Designing a minibinder against a flavodoxin domain from Thermoprotei

The starting design is a 94-residue helical minibinder that rests its first and fourth helices against a flavodoxin domain-containing protein from Thermoprotei. All structures and binding effects described here are computed rather than measured.

Target sequence: MMRAVIVYDTWRPRGATTTIASWIAEELRLSGFEALAVRAGEAGLGHVELLVAGSPVYFERLLPSVLKIVRSAEVSTAVFVVCYAARLGDRGLRYAKAMYLRKMEEAAGDRLIESHVFKGCLRKPPKGEEEKARKWARSILERIVLA

Starting binder: SFEEEIDAAISRFSRNPGQNPEAAARAVRKAFRRLARKSGLDSPRFERALARLERMLRSGDPDEDAVIALLHQLADLLEEMIDRFERRRRRRRQ

Computed backbone of the complex, before any changes:
């Protein structure tokens, strides 16, 4: 059985990043992975074949705890960011990709297999974001299976 | 909820830049004041960032990247307020 870990961190344990990480983990489990979403400071990551790593953006910054894990990973890595700028039209999405997602992609280096920007929120992810998270998780699987 | 109202008001700026920006800014300010009253918290930084955004929108040709940055900053300030409010509630229960 293939194992994946979804590593994230957040200032708000019940916020958007936690929710999105949980959707990704659930979708990978439905597809036959042993998959678990954990916060970056929690012990026991173990040996995995896939790392999915996600960070919110607070005050123009990604969380260093997530970046450290991405930089040190030795397996196939998918990265995501969760930020409010993604709600601000095409220009906001381009801003988020250039200012935030790129840093996660660079941290993953040659291990990078997929990347994505999700919309941040004050309460719940907007309608449609769950479907996007699950579709993105399936695209990660397609990349691994076909490889 | 006030979070959903604020999300909607800020998103209105981004979707319809040619609409009446003063009406959109008033809606955001009203929603923020309801949050501050219910939470018992305030944010002078939020008020200043909103005022800067209002001035920029009145200019007629605002720098879109600066508008995006200000809207993002407004959302971050609100998230910080919510986090402080939730931490205060947890401590009172313990």

On the binder's first helix, Glu3, Ile6 and Asp7 gather around the target's Leu122, and Asp7 hydrogen bonds to the target's Tyr84. On the fourth, His72 sits among the target's Val57, Tyr84, Ala85 and Tyr100, while Asp76 meets its Tyr58 and Phe59. Salt bridges tie the binder's Glu64 and Asp65 to the target's Arg91, and its Glu79 to Arg12. Every replacement below is in the binder.

For binding to the target, Glu3Ala + Ile6Phe + His72Phe is predicted to be detrimental. The original residues cover the target's Leu122 and the patch around Tyr84. The variant has no reliable placement, so we cannot tell which replacement is responsible.

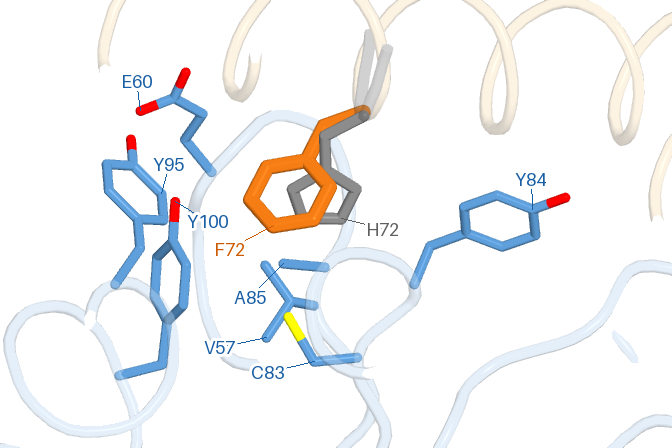
His72Phe near the target's Val57, Tyr84 and Tyr100, with the old side chain in gray, the new one in orange and target residues in blue. These views use one predicted model apiece and draw its polar contacts as dashes; only those that persist from model to model count as bonds in the text.

Next comes Asp7Asn + Asp65Trp + Glu79Gly + Asp83Asn, and the computed verdict is unfavorable. It removes four negative charges, including the partners of the target's Arg91 and Arg12. Losing those salt bridges could matter, but this complex is also too uncertain to read.

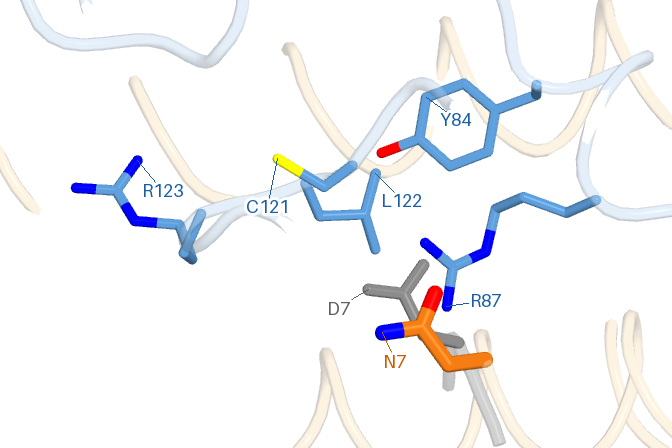
Asp7Asn beside the target's Tyr84, Arg87 and Leu122.

Carrying Ile6Phe + Asp76Asn + Asp83Gly, the binder is greatly improved in predicted binding over the start. Phe6 keeps the target's Leu122 and also reaches Tyr84. Asn76 retains the hydrogen bond to the target's Phe59 backbone and adds one to Val57, plausibly because an amide can donate where a carboxylate only accepts. Gly83 gives up a marginal contact. The credit cannot be divided, and all three carry forward.

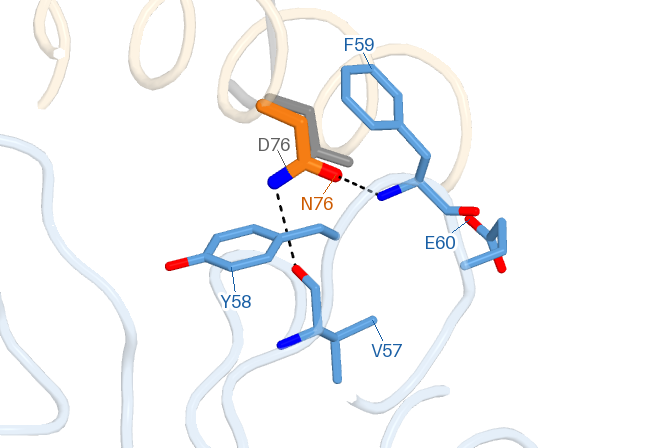
Asp76Asn with the target's Val57, Tyr58, Phe59 and Glu60.

Glu3Asp brings a predicted gain in complex formation and is kept. Glu3 only leans on the target's Leu122, whereas Asp3 also touches Cys121 and hydrogen bonds to the backbone of Leu122, Arg123 and Lys124. The charge is unchanged, so the shorter side chain probably positions its carboxylate better against this loop.

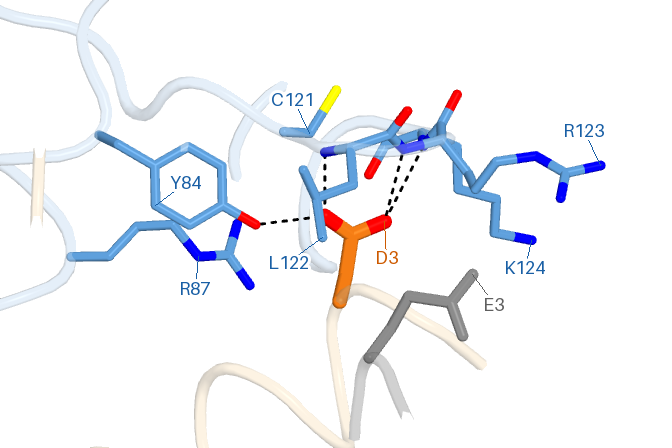
Glu3Asp near the target's Cys121 through Lys124, with the old binder laid onto the new pose.

Ile10Ala + Gln73Lys + Glu80Ser + Met81Leu is expected to benefit binding, and becomes the best design so far. Lys73 now rests on the target's Phe59, which Gln73 only grazed. Ala10 surrenders most of isoleucine's packing against the target's Arg87 and Leu88, and neither Ser80 nor Leu81 makes steady contact. These contacts do little to explain the gain.

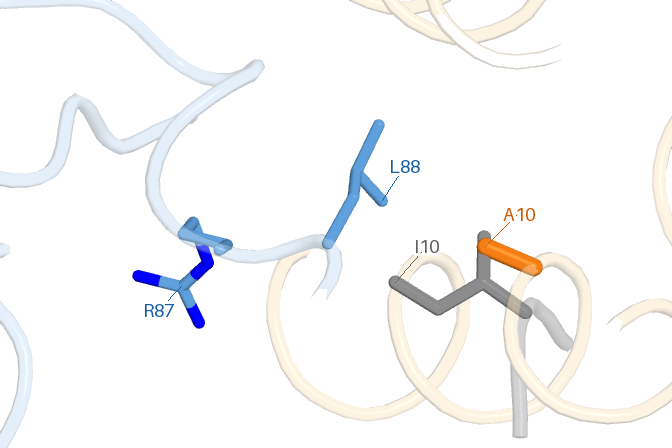
Ile10Ala beside the target's Arg87 and Leu88.

For Asp65Asn + Ile82Phe + Glu86Asp + Arg90Lys, the computed verdict is inconsequential, and the variant is set aside. Asn65 and Asp86 lose the salt bridges to the target's Arg91 and Arg12, while Phe82 adds Leu122 to its contact with Arg123. Position 90 stays clear of the target. Extra packing may offset the lost charge pairs.

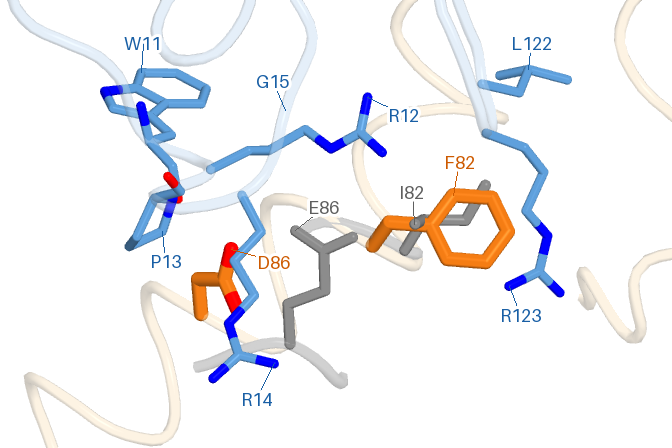
Ile82Phe and Glu86Asp near the target's Arg12, Pro13, Leu122 and Arg123.

With Asp65Trp + His72Leu, modelled binding is about level with the best design so far, which stays in place. Trp65 trades the salt bridge to the target's Arg91 for packing across Tyr95, Ala98 and Met99. Leu72 loses histidine's hydrogen bond to the target's Tyr84 backbone but packs against Tyr84, Ala85 and Tyr95. Nonpolar contact seems able to stand in for polar links here.

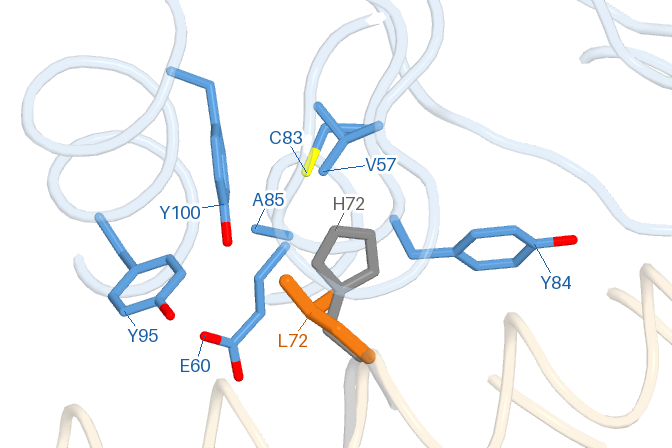
His72Leu among the target's Tyr84, Ala85, Tyr95 and Tyr100.

Asp3Leu + Ile68Ser + Lys73Leu + Asn76Tyr produces a large predicted loss, and the binder adopts a different pose. Leucine cannot make Asp3's side-chain hydrogen bonds, and only brushes the target's Trp11 and Arg61. Ser68 loses the packing around the target's Leu88 and Tyr95, and positions 73 and 76 let go of its Phe59. Several anchors disappear together.

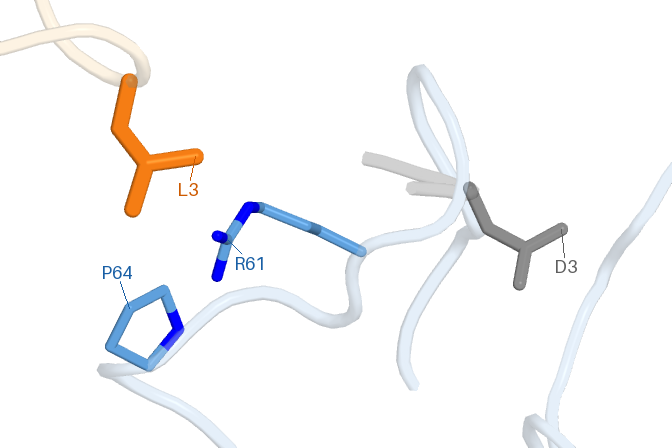
Asp3Leu with the target's Arg61 and Pro64, the old binder laid onto the new pose.

Ser14Arg + His72Phe is predicted to help binding, and both replacements are kept. The pose shifts. Ser14 had no steady contact, but the longer Arg14 lies against the target's Leu88 and Gly89. Phe72 leaves histidine's hydrogen bond behind and settles among the target's Ala85, Leu88, Arg91, Gly92 and Tyr95, a surface that appears to suit a nonpolar ring. His72Phe also featured in the first variant, so a losing combination need not rule out its members.

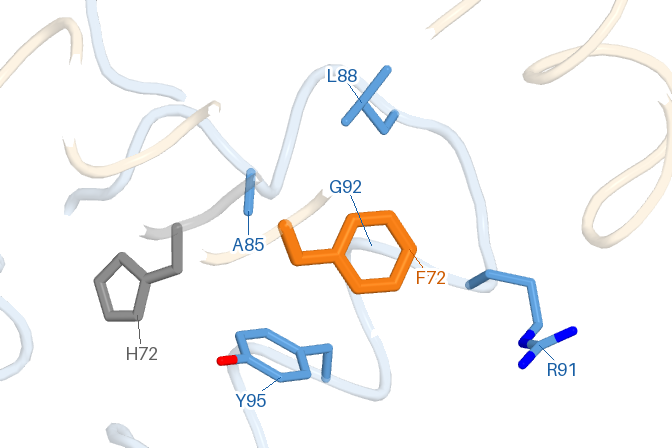
His72Phe among the target's Ala85, Leu88, Arg91, Gly92 and Tyr95, with the old binder laid onto the new pose.

The computed verdict on Phe2Met + Phe72Leu + Asn76Asp is detrimental. Met2 preserves the contacts with the target's Leu122 and Arg123, but Leu72 holds only Leu88 and Tyr95. In the shifted pose, Asn76 hydrogen bonds to the backbone of the target's Tyr84 and Ala85. Asp76 loses those bonds and sits near the target's Glu60, where a negative charge may be unwelcome.

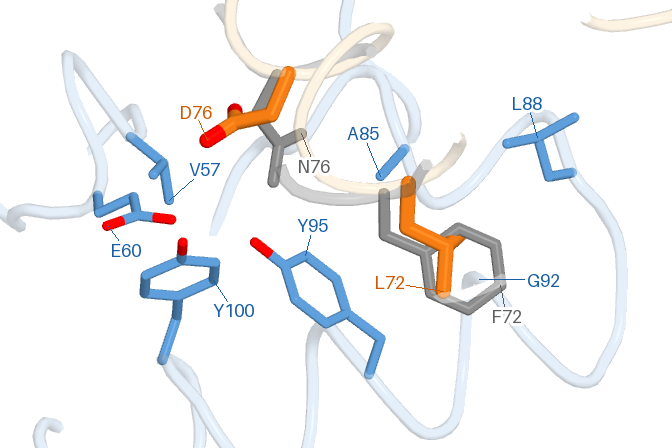
Asn76Asp and Phe72Leu near the target's Glu60, Ala85, Leu88 and Tyr95.

Carrying Phe6Gln + Asp7Glu + Lys73Gly, the binder is severely impaired in modelled binding. Phe6 packs against the target's Tyr84, Arg87 and Leu88, while polar Gln6 finds no steady partner. Glu7 keeps its charge yet loses Asp7's salt bridge to the target's Arg87, and Gly73 scarcely reaches Glu60. The first helix appears to lose much of its grip.

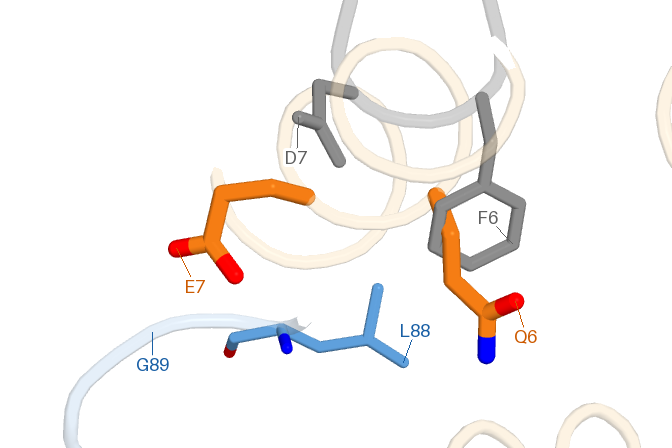
Phe6Gln and Asp7Glu near the target's Leu88 and Gly89, with the old binder laid onto the new pose.

Asp3Ala + Phe6Leu + Ala31Leu + Lys73Arg leads to a large loss in predicted complex formation. Ala3 still touches the target's Leu122 but forfeits the hydrogen bonds to Tyr84 and the loop backbone. Leu6 keeps the target's Tyr84 and picks up Leu122, losing Arg87 and Leu88, while Leu31 has no steady contact. Arg73 gains a salt bridge to the target's Glu60, apparently too little to compensate.

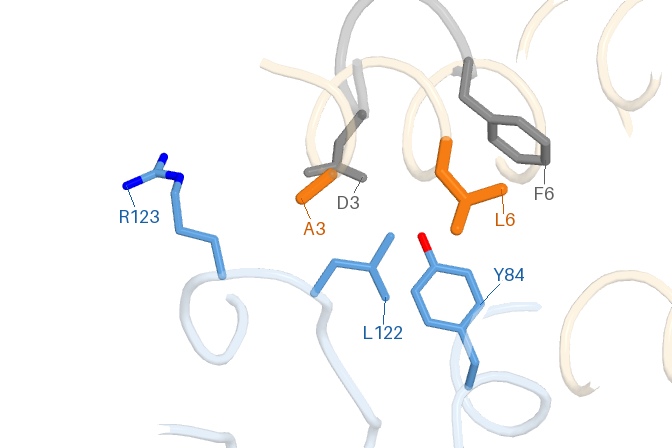
Asp3Ala and Phe6Leu beside the target's Tyr84, Leu122 and Arg123, with the old binder laid onto the new pose.

For binding, Phe6His + Phe72Tyr + Glu86Leu is expected to be harmful. His6 loses contact with the target's Arg87, and Leu86 cannot form the salt bridge to its Arg12. Tyr72 moves away from the target's Leu88 and Gly92 toward Cys83, Tyr84 and Tyr100. Keeping rings at positions 6 and 72 is not enough in this combination.

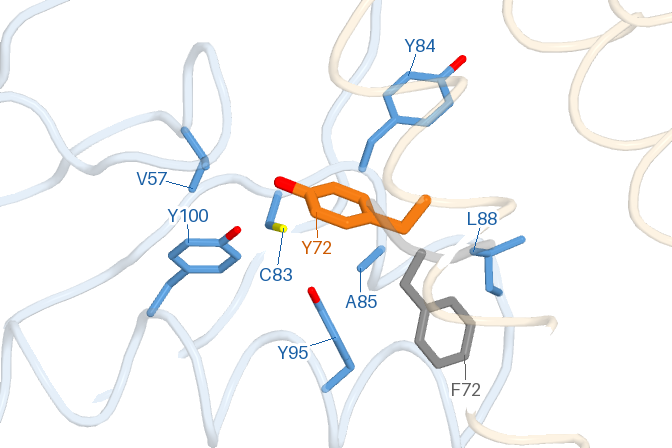
Phe72Tyr among the target's Cys83, Tyr84, Tyr95 and Tyr100.

Arg14Tyr + Leu77Val + Leu78Lys + Glu79Asp receives a strongly unfavorable computed verdict, with no dependable pose. Beforehand, Arg14 lies on the target's Leu88, Leu77 on Phe59, and Leu78 on Tyr84 and Leu122, while Glu79 links Arg12 and the Cys121 backbone. A charged lysine in Leu78's nonpolar niche is a plausible culprit, though it is not tested alone.

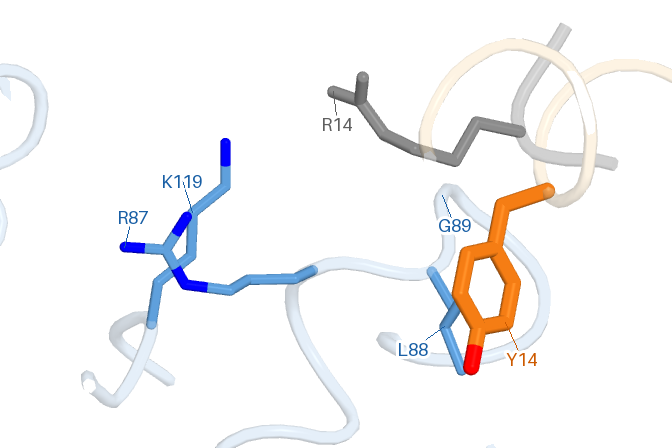
Arg14Tyr near the target's Arg87, Leu88 and Gly89, with the variant laid onto the earlier design's pose.

With Phe13Ile + Gly83Tyr + Arg87Ile + Arg90Asn, predicted binding falls far below that of the best design so far. Ile13 loses contact with the target's Leu88, and Asn90 loses both the hydrogen bond to its Trp11 backbone and the packing on Pro13. The binder's Ile87 still touches the target's Trp11. Tyr83 adds packing against the target's Arg12 and Tyr58, but these new contacts do not rescue the variant.

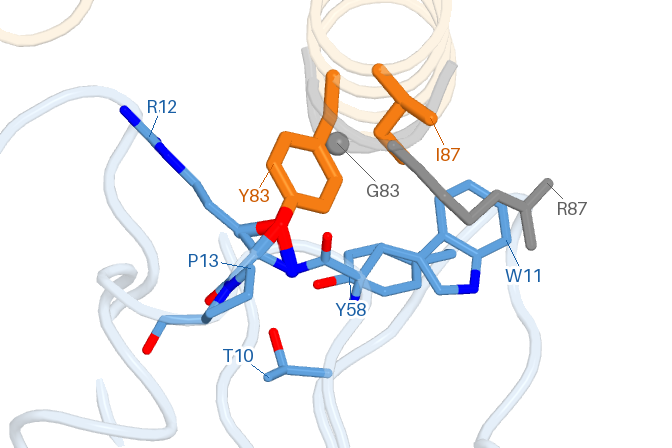
Gly83Tyr and Arg87Ile beside the target's Trp11, Arg12 and Tyr58.

Glu64Asn causes a large predicted loss in complex formation. Glu64 only skims the target's Arg91, and Asn64 has no steady contact. Elsewhere, the binder's Leu35 leaves the target's Leu122 and its Asn76 stops packing on Ala85. Removing a negative charge near Arg91 might matter, but the contacts do not explain a drop this size.

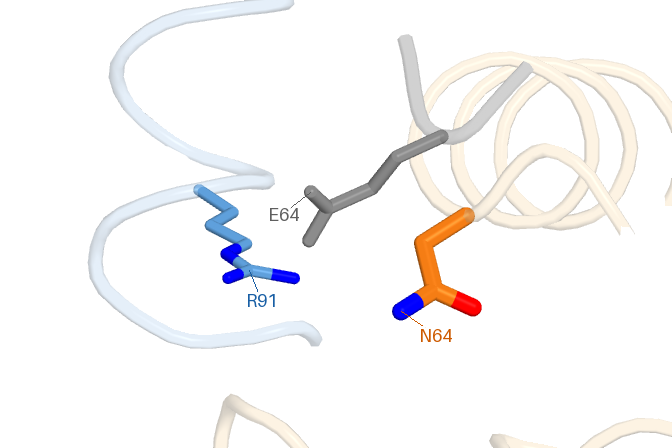
Glu64Asn beside the target's Arg91.

The best design overall is the one reached with Ser14Arg + His72Phe. Its modelled interface is confident, and its predicted binding is far better than at the start. It carries Glu3Asp + Ile6Phe + Ile10Ala + Ser14Arg + His72Phe + Gln73Lys + Asp76Asn + Glu80Ser + Met81Leu + Asp83Gly.

Final binder: SFDEEFDAAASRFRRNPGQNPEAAARAVRKAFRRLARKSGLDSPRFERALARLERMLRSGDPDEDAVIALLFKLANLLESLIGRFERRRRRRRQ

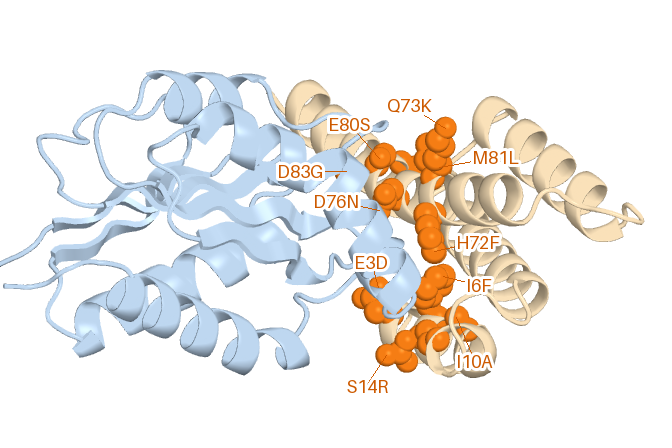
The whole final complex, with the target in pale blue, the binder in pale orange and side chains that differ from the start as orange spheres.

So what does this target want? The predictions favor a nonpolar center: phenylalanine at binder positions 6 and 72, against the target's surface from Tyr84 to Tyr95, supported by Phe13 and Arg14 on the target's Leu88, Leu77 on Phe59, and Leu78 on Tyr84 and Leu122. They also favor short polar side chains that meet the target's backbone, namely aspartate at binder position 3 for the Leu122 loop and asparagine at 76 for Tyr84 and Ala85.

Around that center, the favored design pairs acids with the target's arginines: Asp7 with Arg87, Asp65 with Arg91, and Glu79 and Glu86 with Arg12. Some of these pairs appear tradeable for packing. The binder's Arg90 extends the interface to the target's Trp11.

The predictions argue against removing the carboxylate at binder position 3, putting smaller or polar residues at 6, charging 76 or 78, and swapping Glu64 for asparagine. Only the benefit of Glu3Asp and the cost of Glu64Asn come from single replacements; the other preferences are inferred from combinations and modelled contacts.